User: The target is the anti-sigma factor antagonist from Amycolatopsis thermoflava.

Target sequence: MEGSERQREWPQDVWDVAAVTVEHVDTIVVVTARGDFDLVTVPRLRAALAQALAGEPSPAVLVVDLTEVTFFGAAAMAALLEAGEIGGESTELRLAASEQSQRFLRIGGLDQIFTLYRSLEGALST

Starting nanobody, numbered sequentially: EVQLVESGGGVVQPGGSLRLSCVASRIITDSDIMAWYRQTPGNQRDWLATILSGNIAVYADSVKGRFTVSRDNAKNTVYLQMNSLRPEDTALYYCRDFRRKYWGQGTLVTVSS

Predicted structure:
Amino acid sequence: MEGSERQREWPQDVWDVAAVTVEHVDTIVVVTARGDFDLVTVPRLRAALAQALAGEPSPAVLVVDLTEVTFFGAAAMAALLEAGEIGGESTELRLAASEQSQRFLRIGGLDQIFTLYRSLEGALST
Amino acid sequence: EVQLVESGGGVVQPGGSLRLSCVASRIITDSDIMAWYRQTPGNQRDWLATILSGNIAVYADSVKGRFTVSRDNAKNTVYLQMNSLRPEDTALYYCRDFRRKYWGQGTLVTVSS
């Protein structure tokens, strides 16, 4: 019965409207998100943020690259707030966001909480 | 100096309801971000709910559907309505002004049978 192994082949970005990856760039962890993040898709983002913050030692800087995000709803804002709390004073959380995604963040006031950068390069080069 | 004063805690039975209040010593507007947390002895503070700019409310999964955050800017007050309370909701509850990183003194909620 080979049918049970097909479940391991469903990459989340193939039939999902959202994709999330985690990368290490020197001492900075980068979580990259693409697509729409609503109540259904946010668990992937939340899991990636938790994974990024669980490193030993926890990262001094976590960059969340939202530049290819097309929708960022209240559930996604909650995930970022949770990540900020997990990181505490140990991890600086930076957001890279396109002009479109910055608008979503500013409507919620997240620019009052997090530093927004216009590009991933900007968020990395401090 | 900004002060936040939580109140409304108390002892309730499982399934009960409480409304917590957080009064700020400054004027609160719809652009302010305010949040509720709780803490049990020996544990980190748990985030519960945030009211964002534009009165967008967001919740932790553990309280979604049971807790509601709101504000009344005329009274410089943020509320946490807690319904369907459970023994694991027993904790010291804090409000927070996100921009200024200020905490209140907390108000104790005990849910016991």
């Amino acid at each position: 019965m080979e049918g049970s192994e097909r479940q391991r082949e469903w990459p989340q970005d193939v039939w999902d409207v959202a994709a999330v990856t985690v990368e290490h760039v020197d001492t900075i962890v980068v979580v990259t998100a693409r697509g729409d993040f609503d109540l259904v898709t946010v668990p992937r983002l939340r899991a990636a943020l938790a994974q990024a913050l669980a490193g030993e030692p926890s990262p001094a800087v976590l960059v969340v690259d939202l530049t290819e995000v097309t929708f960022f709803g209240a559930a996604a804002m909650a995930a970022l707030l949770e990540a900020g709390e997990i990181g505490g004073e140990s991890t600086e959380l930076r957001l890279a966001a396109s002009e479109q995604s910055q608008r979503f963040l500013r409507i919620g006031g997240l620019d009052q909480i997090f530093t927004l950068y216009r590009s991933l390069e900007g968020a990395l080069s401090t | 100096e900004v002060q936040l004063v939580e109140s409304g805690g108390g002892v309730v039975q499982p399934g009960g309801s409480l409304r917590l209040s957080c009064v700020a010593s400054r004027i609160i507007t719809d652009s302010d971000i305010m949040a509720w947390y709780r803490q049990t002895p020996g544990n980190q503070r748990d985030w519960l709910a945030t009211i964002l700019s534009g009165n967008i409310a967001v919740y932790a999964d553990s309280v979604k559907g049971r807790f509601t955050v709101s504000r009344d800017n005329a009274k410089n007050t943020v509320y946490l309505q807690m319904n369907s309370l459970r023994p694991e909701d027993t904790a010291l509850y804090y409000c927070r002004d996100f921009r200024r990183k200020y905490w209140g003194q907390g108000t104790l909620v005990t849910v016991s049978s």

Model: All structures and binding effects discussed here are computed predictions, not measurements.

User: The first round makes I33Y, L52N and I56V in the binder. Ile33 in CDR1 rests against the target's Gly109, Gln112 and Ile113. In CDR2, Leu52 meets target Met77, Leu81 and Gly108, while Ile56 grazes Ala74, Ile107 and Gly108. Are these swaps predicted to improve, impair or maintain binding?

Model: They likely impair predicted binding, and no reliable pose emerges. Polar asparagine may suit that greasy patch poorly, or tyrosine may crowd its site, but the effects cannot be separated.

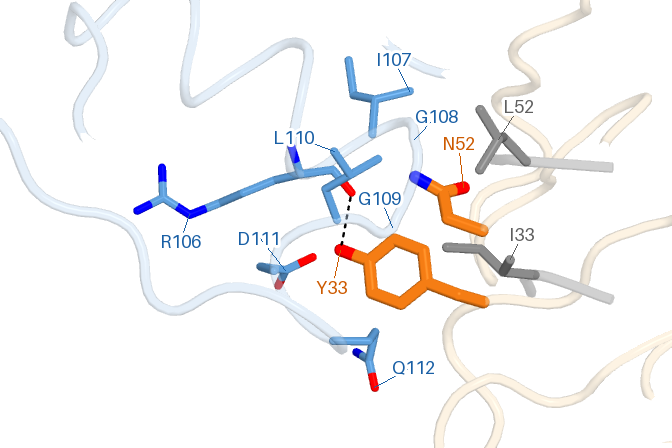
I33Y and L52N near target residues Arg106 to Gln112, with old side chains gray, new ones orange and the target's residues blue. Dashes in these pictures mark polar contacts in a single prediction; the text goes by what most predictions agree on, which may be fewer bonds.

User: What verdict would you give R99L? The binder's Arg99, in CDR3, only brushes target Gln112.

Model: Unfavourable; predicted binding goes down, and the binder's placement becomes uncertain. So light a contact does not explain the loss.

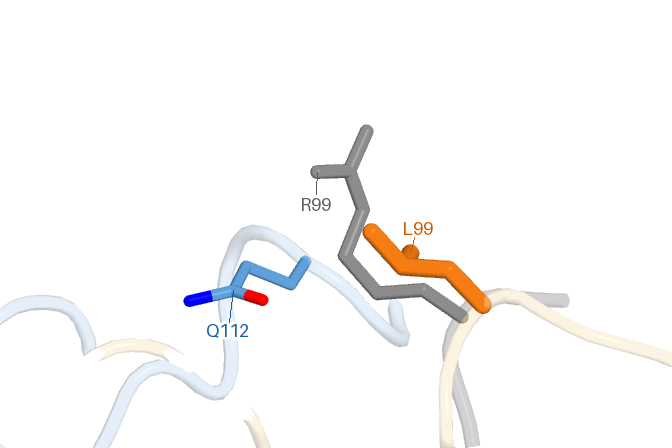
R99L beside target Gln112, overlaid on the earlier pose.

User: What would you expect from G54P? Gly54, in the binder's CDR2, hardly reaches target Ile107.

Model: Weaker binding is expected, with no dependable pose. Glycine allows backbone angles that proline forbids, so the swap may distort the loop.

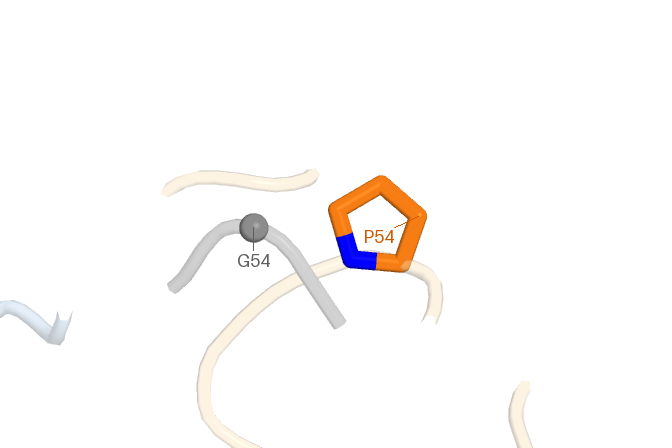
G54P overlaid on the earlier pose, with no target residue close enough to draw.

User: Estimate the effect of S53Y. The binder's Ser53, in CDR2, lies against target Gly108, shares a backbone-to-backbone hydrogen bond with it, and also hydrogen-bonds to Gln112.

Model: It is predicted to impair binding, leaving the complex poorly defined. An aromatic ring may be too bulky where the two backbones come so close.

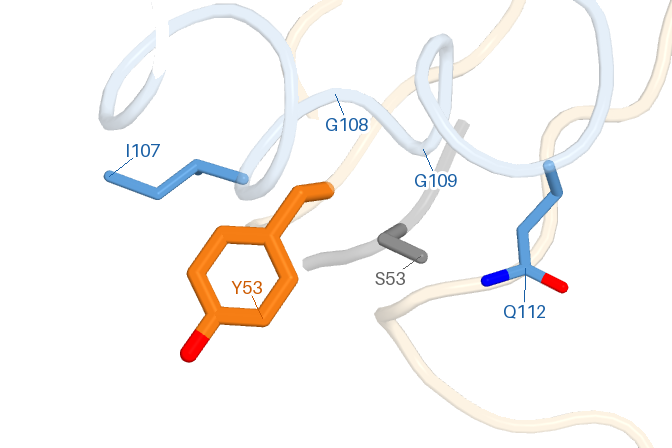
S53Y near target Ile107, Gly108, Gly109 and Gln112.

User: What is your verdict on I33E, L52I and I56V? Binder Ile33 covers target Gly109, Gln112 and Ile113, binder Leu52 covers Met77, Leu81 and Gly108, and binder Ile56 makes only glancing contacts.

Model: Strongly unfavourable; predicted binding falls sharply, without a credible pose. Glutamate would put a charge against a largely nonpolar surface, and isoleucine changes the shape at 52. Either could contribute.

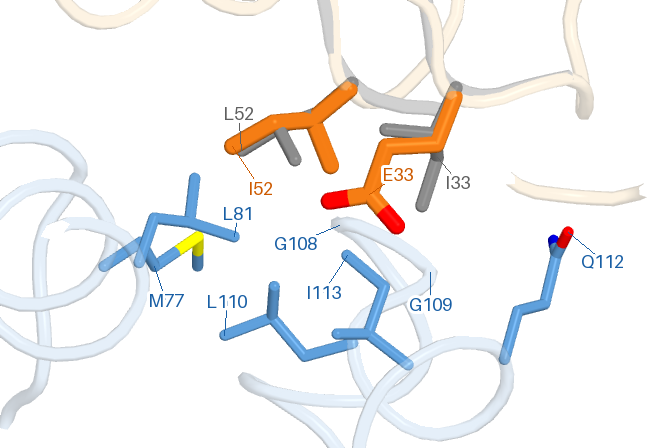
I33E and L52I overlaid on the earlier pose, near target Met77, Leu81, Gly109 and Ile113.

User: What might S53I, I56L and R99K do together? Binder Ser53 bonds to target Gly108 and Gln112, while binder Ile56 and Arg99 skim the target's Ile107 region and Gln112, respectively.

Model: They are expected to weaken binding, and the model finds no convincing arrangement. The swaps at 56 and 99 are chemically mild and isoleucine is a bigger departure from serine, but none is tested alone.

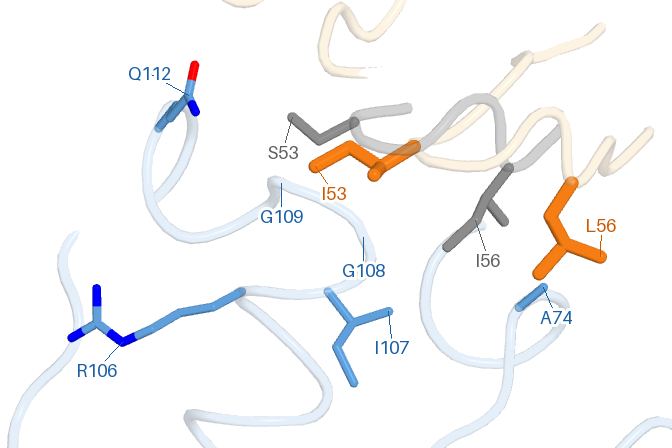
S53I and I56L near target Ala74, Ile107, Gly108 and Gln112.

User: Do S53H, V58W and Y59W, all in CDR2, help or hurt? Binder Ser53 sits at target Gly108 and Gln112, Val58 leans on target Ala74 and Ala78, and Tyr59 just reaches that same Ala78.

Model: They are predicted to hurt, and the pose is unresolved. All three enlarge side chains, and tryptophan at 58 might hold the binder away from the helix bearing those small alanines.

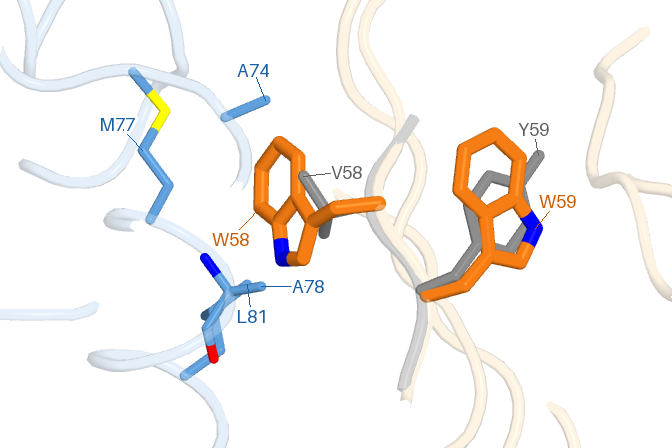
V58W and Y59W overlaid on the earlier pose, near target Ala74, Met77, Ala78 and Leu81.

User: How would you judge T50S, F98I and R99D? The binder's Thr50 in CDR2 touches target Leu81, its Phe98 in CDR3 covers Leu81 and Ile113, and its Arg99 brushes Gln112.

Model: Very unfavourable; computed binding drops steeply, with no trustworthy pose. Two swaps trim the cover over target Leu81, and the third reverses a charge near an acidic stretch of the target. Any of these might matter.

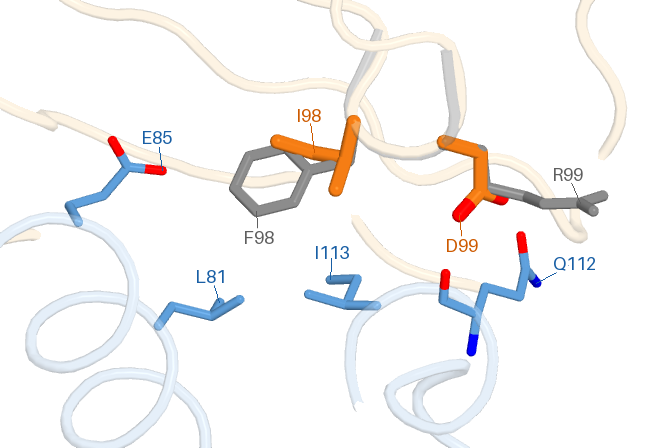
F98I and R99D overlaid on the earlier pose, near target Leu81, Glu85, Gln112 and Ile113.

User: What do you expect of I33T, S53P and V58I? Binder Ile33 contacts target Gly109, Gln112 and Ile113, binder Ser53 bonds to Gly108 and Gln112, and binder Val58 meets Ala74 and Ala78.

Model: Much weaker binding is expected, with no settled placement. Proline has no backbone amide hydrogen and could disrupt the pairing with target Gly108, while threonine offers less nonpolar surface at 33. The individual costs are unknown.

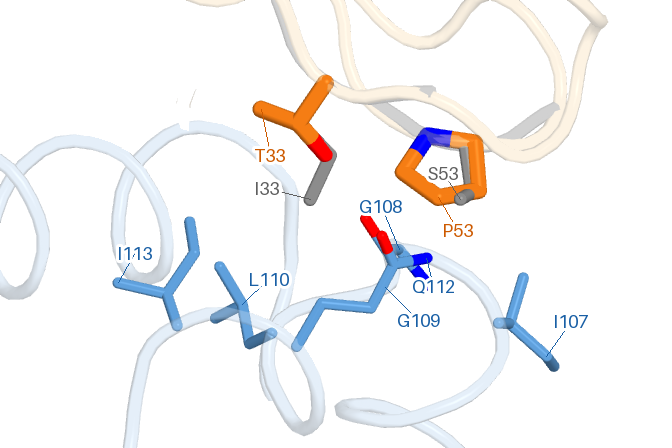
I33T and S53P overlaid on the earlier pose, near target Gly108, Gly109, Gln112 and Ile113.

User: Estimate the effect of I33L, V58N and R96Y. Binder Ile33 and Val58 rest on the target's Gly109 to Ile113 stretch and its two alanines, respectively. Binder Arg96, in CDR3, forms a salt bridge with target Glu85.

Model: They likely impair modelled binding, and the pose is uncertain. Tyrosine cannot form a salt bridge, and asparagine makes a nonpolar contact polar, so there is more than one plausible cause.

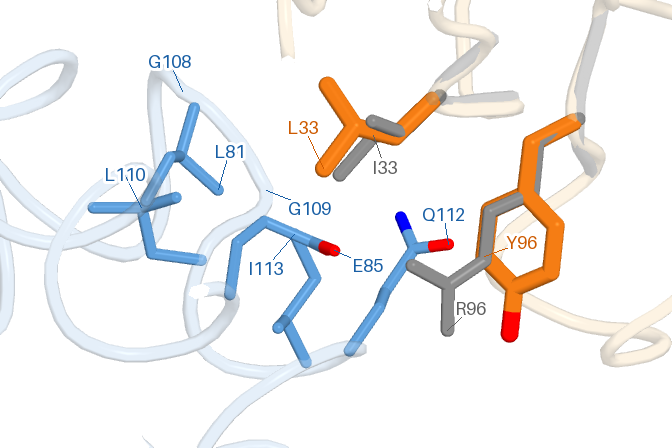
I33L and R96Y overlaid on the earlier pose, near target Leu81, Glu85, Gly109 and Ile113.

User: What is the verdict on R96N alone, replacing the binder arginine that pairs with target Glu85?

Model: Unfavourable; predicted binding declines, with no reliable pose. Short, neutral asparagine cannot keep the salt bridge, which suggests that positive charge matters here. The starting nanobody remains the best design so far.

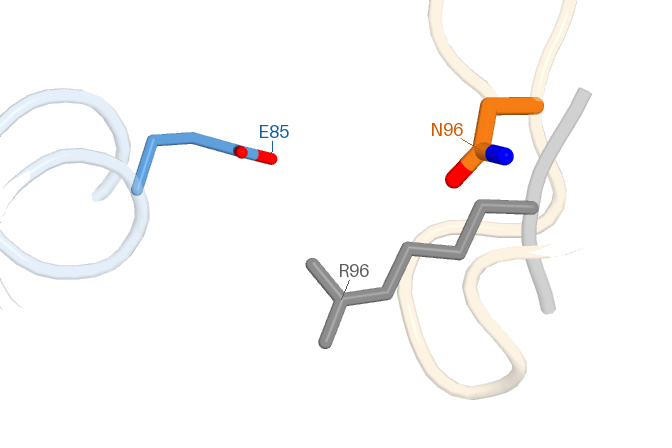
R96N beside target Glu85.

User: And what would R96K do, replacing that same partner of target Glu85?

Model: It is expected to strengthen binding a great deal, making this the best design so far. Binder Lys96 keeps the salt bridge and also nestles against Glu85. Elsewhere, binder Ile33 gains target Leu81, Leu52 gains Ala74 and Val58 gains Ala75. Binder Ile33 lets go of target Gln112, and framework Tyr37 loses its hydrogen bond to Glu85. Lysine's smaller charged tip may let the surrounding nonpolar surfaces settle together better.

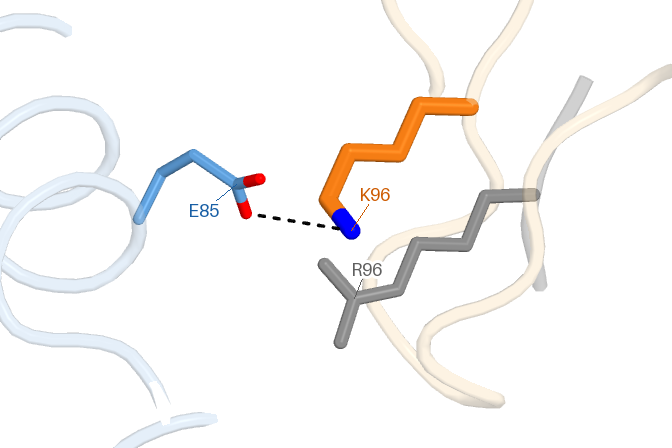
R96K beside target Glu85.

User: With Lys96 carried forward, is T50L predicted to improve, impair or maintain binding? Binder Thr50 now only grazes target Leu81.

Model: It is predicted to improve binding, and is kept. Binder Leu50 presses against both Ala78 and Leu81 of the target. The longer, nonpolar side chain seems to fill space along the helix that threonine leaves open.

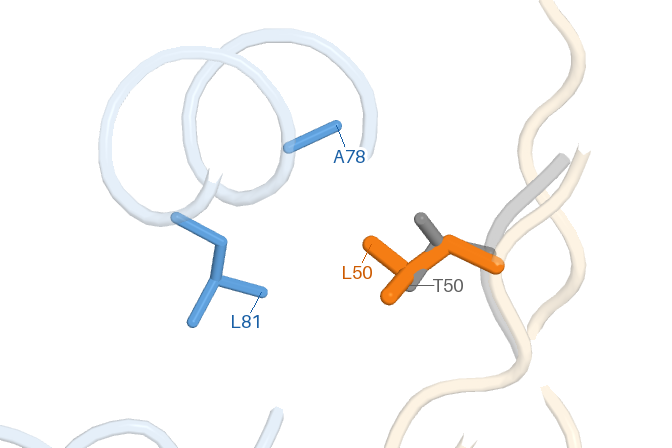
T50L near target Ala78 and Leu81.

User: What verdict would you give D32Y, I56F and R99T on that design? Binder Asp32, in CDR1, has no lasting target contact, Ile56 skims target Ala74 and Ile107, and Arg99 now hydrogen-bonds to target Gln112.

Model: Strongly unfavourable; predicted binding goes far down. Binder Phe56 does settle onto target Ile107, but Tyr32 finds no steady partner, and Thr99 gives up the hydrogen bond for a faint touch on target Ile113. Weaker contact at 99 may contribute, though these changes hardly explain so large a drop.

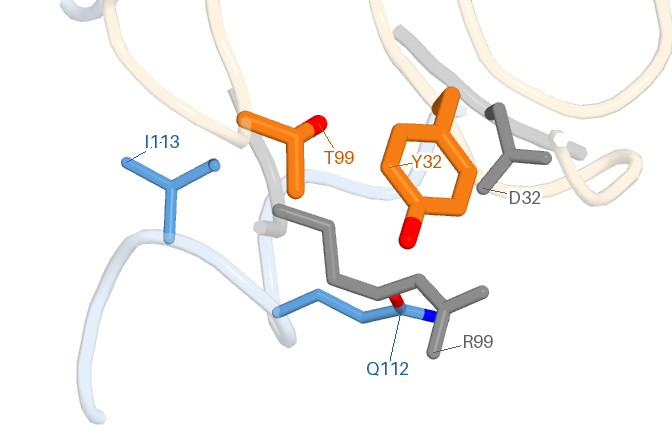
R99T and D32Y near target Gln112 and Ile113.

User: What would you expect from L52I by itself? Binder Leu52 currently lies against target Ala74, Met77 and Gly108.

Model: Probably a severe weakening of computed binding, with no well-defined pose. Isoleucine is as large and greasy as leucine but branches nearer the backbone, so this site appears to select for shape as well as hydrophobicity.

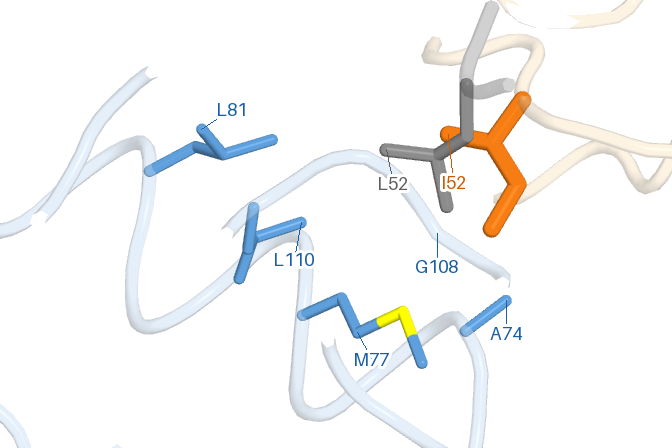
L52I near target Ala74, Met77, Leu81 and Gly108.

User: Estimate the effect of S53V, A57K and R99I on the design with Leu50 and Lys96. Binder Ser53 touches target Gly108 and bonds to its backbone, Ala57 in CDR2 has no steady contact, and Arg99 hydrogen-bonds to target Gln112.

Model: They are predicted to improve binding, and all three join the best design so far. Binder Val53 keeps the backbone bond and covers target Gly108 and Gly109. Binder Ile99 trades the hydrogen bond for packing against target Gln112 and Ile113, while Lys57 stays clear of the target. Binder Ile33 loses touch with target Leu81 and Leu110.

Added nonpolar contact may explain the gain, but no single swap can be credited. The similar S53I and R99L appear in losing variants of the starting design, so exact shape or context probably matters.

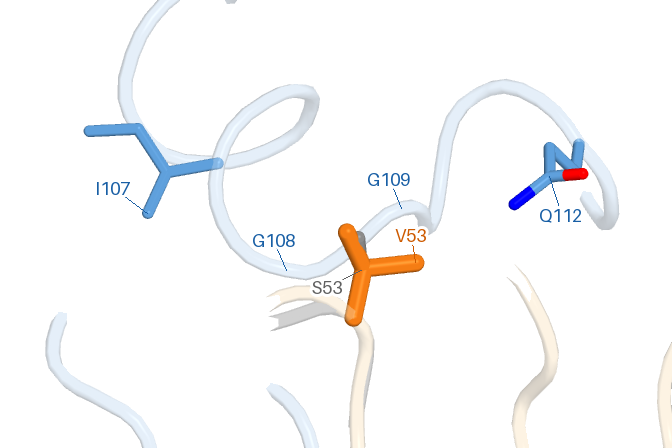
S53V near target Ile107, Gly108, Gly109 and Gln112.

User: How would you judge L52Y on top of those? Binder Leu52 still meets target Ala74, Met77 and Gly108.

Model: Very unfavourable; modelled binding falls sharply. Binder Tyr52 contacts target Ala74, Met77, Ala78 and Leu81 and hydrogen-bonds to the Gly108 backbone, but the whole binder shifts. Its Ile33 regains target Leu81, and its Tyr37 and Trp47 engage Glu85. Meanwhile, binder Ser31 loses its backbone hydrogen bond to target Gln112, and Ile33 leaves Gly109 and Ile113. The larger ring seems to win local contacts by pulling CDR1 off its site.

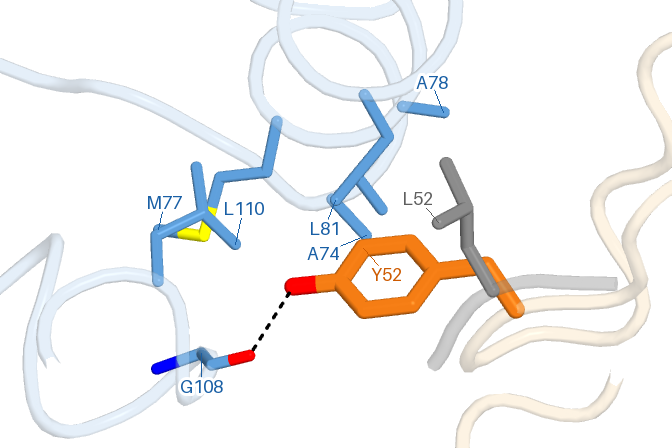
L52Y near target Ala74, Met77, Ala78, Leu81 and Gly108, with the old binder overlaid on the new pose.

User: Which design comes out best overall?

Model: The one carrying T50L, S53V, A57K, R96K and R99I. It is predicted to bind far better than the start, with a confidently modelled interface.

Its sequence: EVQLVESGGGVVQPGGSLRLSCVASRIITDSDIMAWYRQTPGNQRDWLALILVGNIKVYADSVKGRFTVSRDNAKNTVYLQMNSLRPEDTALYYCKDFIRKYWGQGTLVTVSS

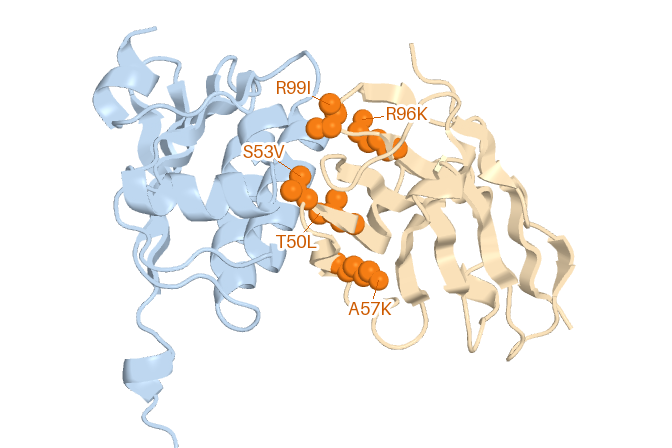
The whole final complex, with the target pale blue, the binder pale orange and side chains that differ from the start as orange spheres.

User: What does this target want from a binder?

Model: The predictions favour well-fitted nonpolar side chains over the target's helical face at Ala74, Met77, Ala78 and Leu81. Binder Leu50 and Leu52 are the best-supported choices there, joined by Trp47, Val58 and Phe98. Target Glu85 calls for a positive partner at binder position 96, with lysine strongly preferred to arginine.

Along the target's Gly108 to Ile113 stretch, the favoured design hydrogen-bonds through its own backbone, from Val53 to target Gly108 and from Ser31 to target Gln112. Binder Ile33, Val53 and Ile99 supply compact nonpolar packing around those bonds, though their separate contributions are unresolved.

The predictions argue against isoleucine or tyrosine at binder position 52, tyrosine at 53, proline at 54, losing the charge at 96 and, at least in the starting design, leucine at 99. They also disfavour extra contacts that come at the price of displacing CDR1.